User: The target is a VapC family toxin from a type II toxin-antitoxin system in the Terrabacteria group: MKLLLDTHSLIWFLSGDLRLSFPARQLIEDTNNERFVSIASLWEIAIKVSIGKLQLHRPFEELFSTNSSLTVLSC

The starting nanobody is: QVQLQESGGGLVQPGGSLRLSCAASGSTSGIIMMGWYRQAPGKQRELVAAILGTVLTGYADSVKGRFTISRDNAKNTVYLQMNSLKPEDTAVYYCTAFDGTRLTLYWGQGTQVTVSS

Where do they meet?

Reply: The site is a largely hydrophobic helical surface around target W43, F60 and F64, extending to target S74 and C75. Binder M33, Y37, L47, A50, T96, F98 and L105 surround W43. Numbering is sequential along each chain, without an antibody scheme. All structures and binding effects here are computed, with no experimental test.

User: What does I32S+L52A+L56M+T96V do to the nanobody?

Reply: It is predicted to improve binding and becomes the baseline. S32 gives up packing against target F60 but hydrogen-bonds to E61. A52 loses target L42 and V72, while M56 settles against target F64, L70 and V72. V96 meets target W43 as threonine did, and binder D61 loses its backbone bond to target C75. No single change can be credited.

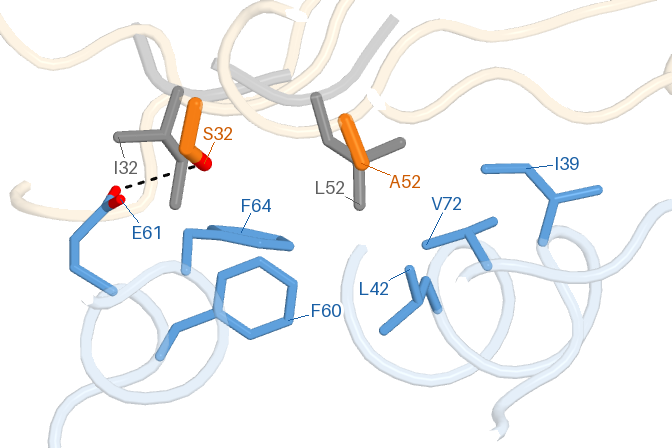
L52A and I32S near target L42, F60, E61, F64 and V72, with old side chains gray, new ones orange and target residues blue. Each close-up shows one of several predicted models, with close polar atoms joined by dashes; the discussion ignores those that don't recur across predictions.

User: How about S32N+Y59N+F98M+L105V?

Reply: This candidate is predicted to be strongly deleterious. No reliable pose emerges, so its contacts are unknown. F98 and L105 both cover target W43 in the baseline, and shrinking them may weaken that packing.

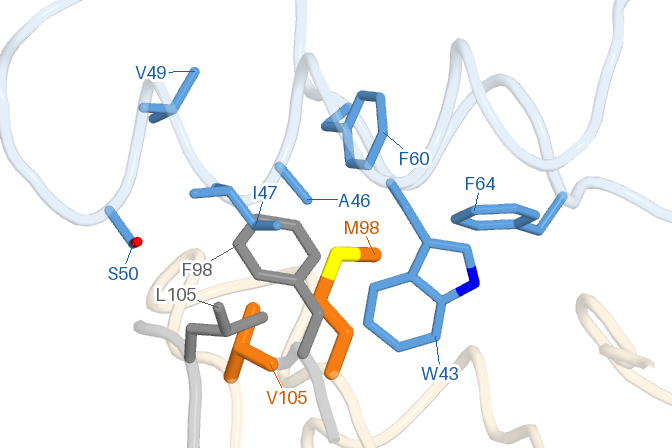
F98M and L105V beside target W43, A46, I47 and F60.

User: And A97P?

Reply: It is predicted to impair binding. A97 only grazes target W43, and proline makes no lasting contact. Binder L47 also loses target I39, M56 loses target L70, and Y59 loses its backbone bond to target C75. Proline may distort the base of CDR3 and shift the fit.

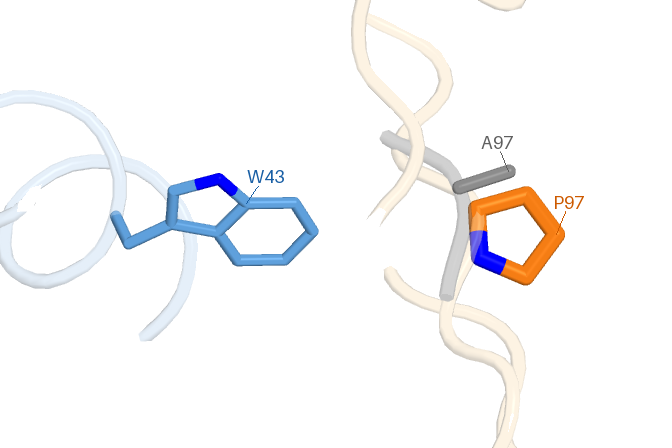
A97P beside target W43.

User: What happens with G53F in CDR2?

Reply: The change is predicted to be deleterious. Glycine scarcely reaches target F64, whereas phenylalanine rests against both E61 and F64. The added contacts do not explain the result, though the loop may need glycine's flexibility.

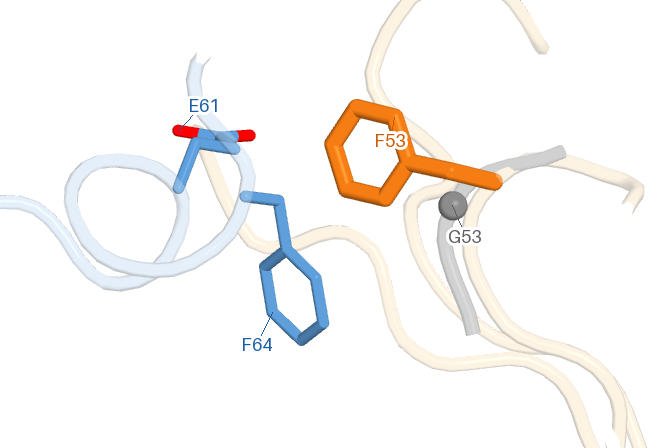
G53F beside target E61 and F64.

User: What about S32I+V96T+T101S+L105P?

Reply: Together they are predicted to impair binding severely, leaving no dependable pose. Positions 32 and 96 revert to their starting residues, and T101 only brushes target E61. L105P is a plausible cause, since it removes a leucine lying against target W43 and I47 and constrains the backbone, but it is not isolated.

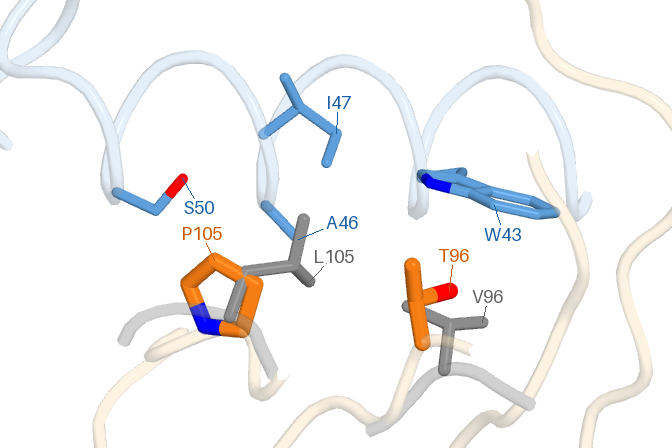
L105P and V96T near target W43 and I47.

User: How does L103F fare?

Reply: It is predicted to be strongly deleterious. Leucine sits against target V49, and phenylalanine keeps that contact while reaching target L56. The contacts leave the penalty unexplained; a rigid ring may fit this edge poorly.

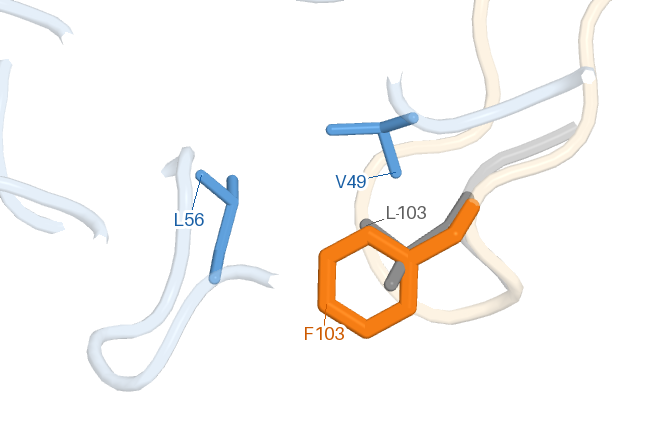
L103F beside target V49 and L56.

User: And R102T?

Reply: This change is predicted to be beneficial and joins the baseline. Neither residue holds a steady contact with the target, so any effect is presumably indirect, perhaps through the charge or shape of CDR3.

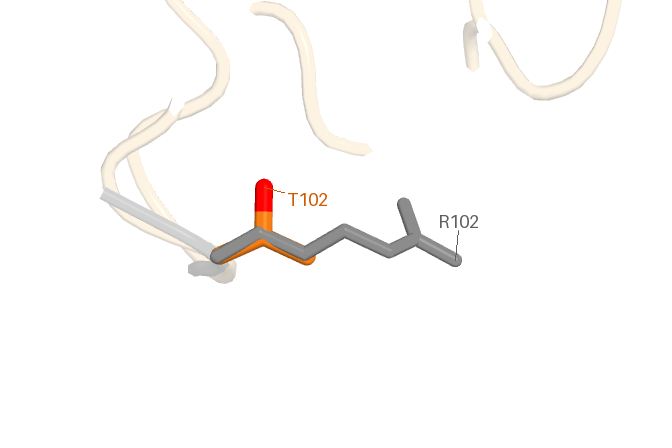
R102T, with no target residue close enough to draw.

User: What does T54N+V96T+T102R+L105P do?

Reply: It is predicted to impair binding greatly, and the nanobody cannot be placed with confidence. Positions 54 and 102 have no stable target contacts in the baseline, although T102R undoes the previous gain. V96T and L105P again appear together, suggesting disturbed packing around target W43.

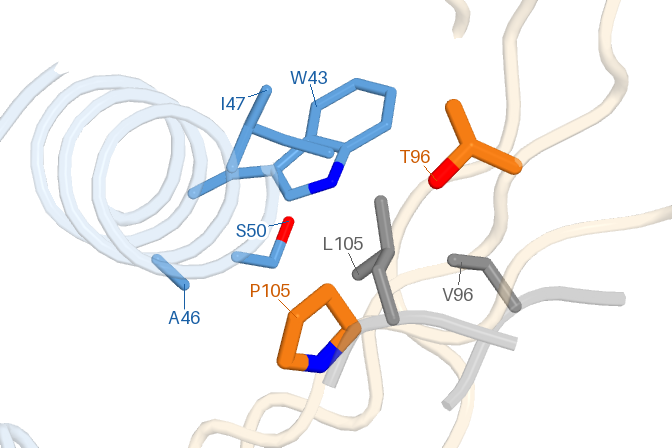
L105P and V96T near target W43, A46, I47 and S50.

User: What about G53I+L103Y?

Reply: The pair is predicted to be strongly deleterious. I53 loses glycine's faint touch on target F64. Y103 keeps target V49, adds target L56 and F60, and hydrogen-bonds to the F60 backbone. Elsewhere, binder M56 loses target L70, and Y59 loses its bond to target C75. As with L103F, a ring may be awkward here, though G53I could contribute.

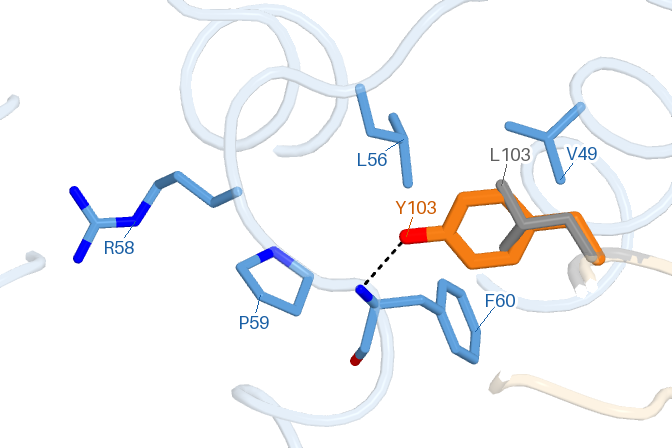
L103Y beside target V49, L56 and F60.

User: And A97T+F98W?

Reply: This candidate is predicted to impair binding. Position 97 still only skims target W43. W98 retains phenylalanine's packing on target W43, A46, V49 and F60 and adds a hydrogen bond to E61. Binder S32 and L105 gain packing on target E61 and S50, respectively, but Y59 loses its backbone bond to target C75. Extra bulk may shift the binder at that bond's expense.

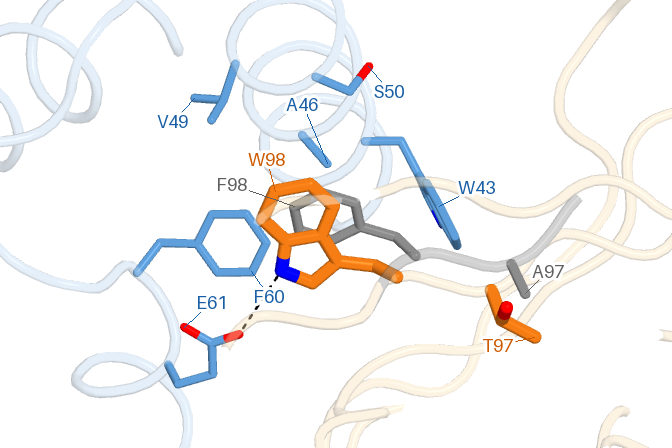
F98W and A97T near target W43, A46, V49, F60 and E61.

User: How about Y59Q+L105W?

Reply: A strongly deleterious effect is predicted, with no trustworthy pose. Tryptophan may be too large for leucine's place against target W43 and I47, or Y59Q may unsettle the segment bonded to target S74 and C75.

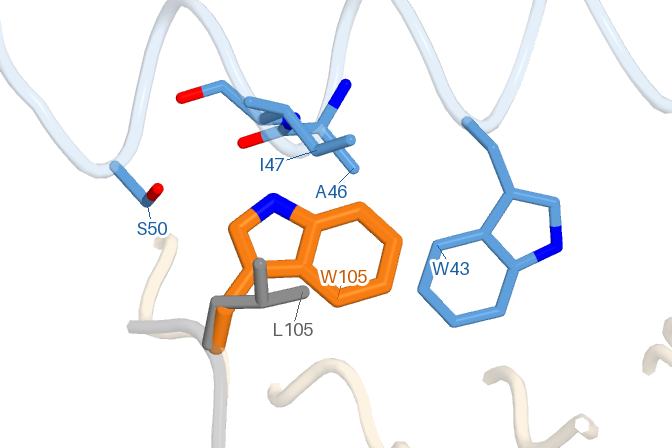
L105W near target W43 and I47, with the variant laid onto the earlier design's pose.

User: What does M33L do?

Reply: It is predicted to be neutral, so the baseline keeps methionine. Leucine preserves the contacts with target L42, W43 and F60 but loses F64, suggesting that this last contact is dispensable.

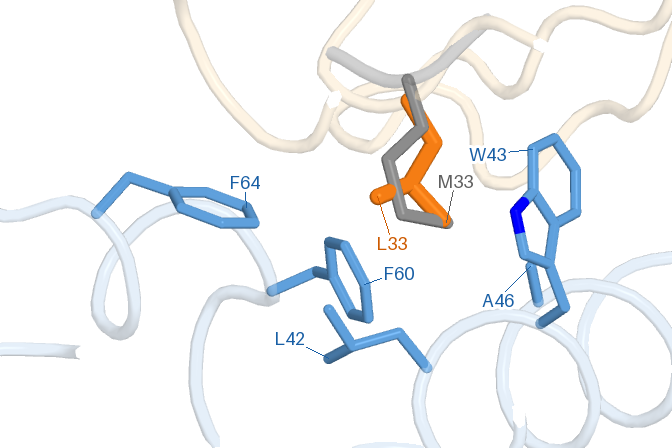
M33L among target L42, W43, F60 and F64.

User: And S32T+A50P+F98Y+G100R?

Reply: These changes are predicted to impair binding sharply. Without a reliable pose, the cause is uncertain. Proline could distort the strand where A50 meets target I39 and W43, tyrosine brings a hydroxyl toward a hydrophobic patch, and arginine adds bulk near target F60 and E61.

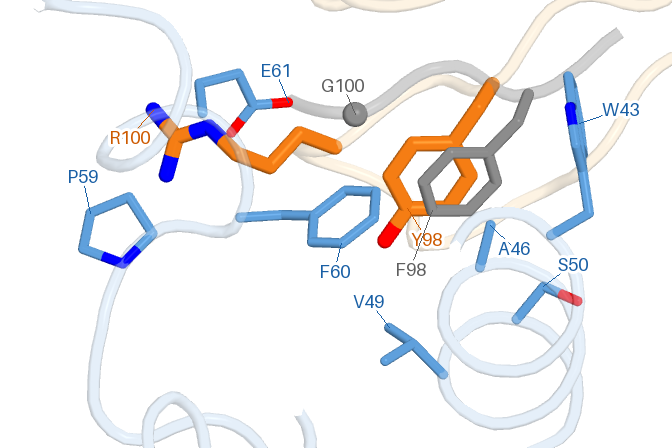
F98Y and G100R near target W43, V49, F60 and E61.

User: What about M33L+V55S?

Reply: The pair is predicted to improve binding, and both changes enter the baseline. L33 again keeps target L42, W43 and F60, while position 55 has no persistent contact before or after. Since M33L alone appears neutral, V55S seems to matter, by itself or with L33. Serine may suit an exposed loop position better.

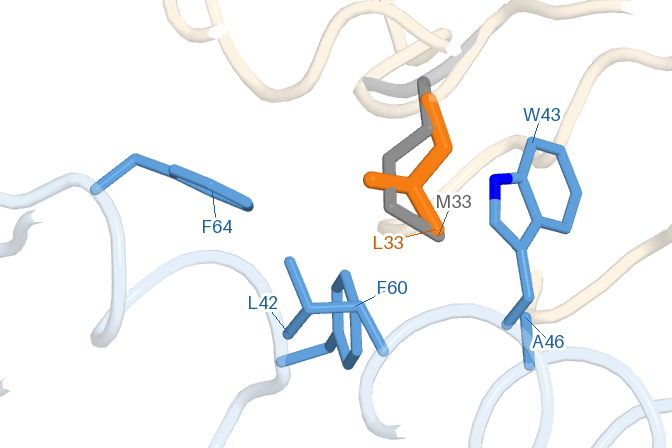
M33L beside target L42, W43, A46, F60 and F64.

User: How does Y59G fare?

Reply: It is predicted to be deleterious. The backbone bond to target C75 survives, but the one to S74 disappears. Tyrosine may hold this stretch of backbone in place better than flexible glycine.

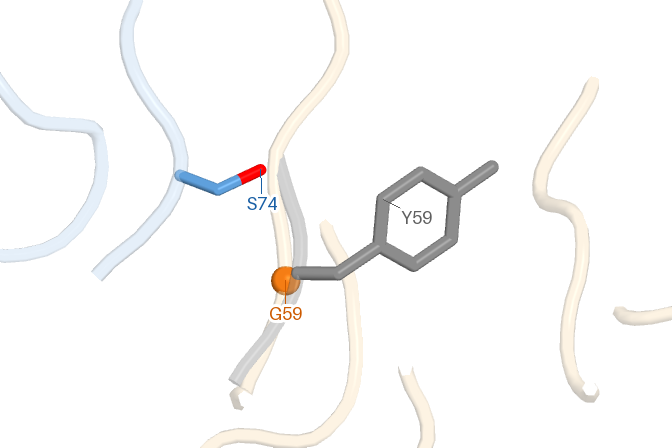
Y59G beside target S74.

User: And L33Y+A50D+Y59A+G100D?

Reply: This candidate is predicted to impair binding severely, and it adopts a different pose. Y33 meets target W43 and I47, losing L42 and F60. D50 and A59 lose their positions' contacts, and D100 lies against target I39, whereas glycine's backbone bonded to E61. Placing a charge at position 50, beside hydrophobic target I39 and W43, may help drive the shift.

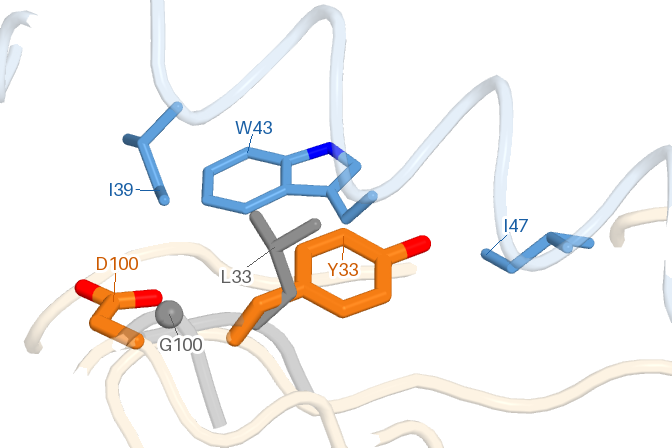
L33Y and G100D near target I39, W43 and I47, with the old binder laid onto the new pose.

User: Which design comes out best overall?

Reply: The one carrying I32S+M33L+L52A+V55S+L56M+T96V+R102T. It has a confidently modeled interface and is predicted to bind far better than the start.

Its sequence is: QVQLQESGGGLVQPGGSLRLSCAASGSTSGISLMGWYRQAPGKQRELVAAIAGTSMTGYADSVKGRFTISRDNAKNTVYLQMNSLKPEDTAVYYCVAFDGTTLTLYWGQGTQVTVSS

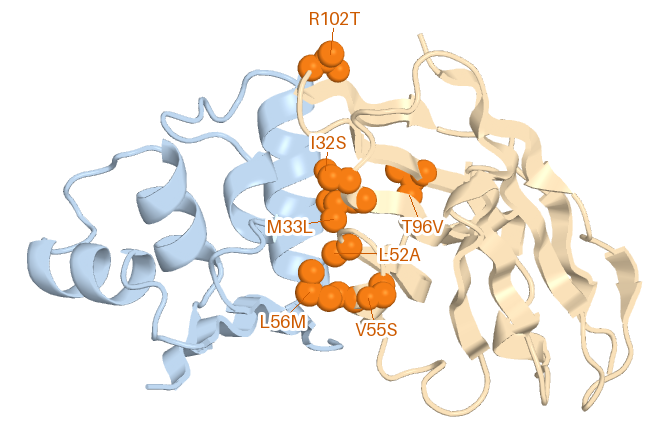
The final complex, with the target pale blue, the binder pale orange and side chains that differ from the start as orange spheres.

User: What does this target want from a binder?

Reply: The predictions favor a close hydrophobic fit around target W43, supplied by binder Y37, L47, A50, V96, F98, L105 and leucine or methionine at 33. They favor leucine at 103 against target V49 and glycine at 53. Small residues at 32 and 52 with methionine at 56 suit the surface around target F64, though only as a group. Hydrogen bonds secure the edges, from S32 and the G100 backbone to target E61, and from the Y59 backbone to target S74 and C75. Away from the contacts, small polar residues are favored at 55 and 102.

The predictions argue against aromatic rings at 53 and 103, proline at 97 and glycine at 59. Less certainly, because the evidence comes from combined changes, they also discourage replacing A50, F98 or L105. Larger side chains that add contacts here often come with weaker predicted binding.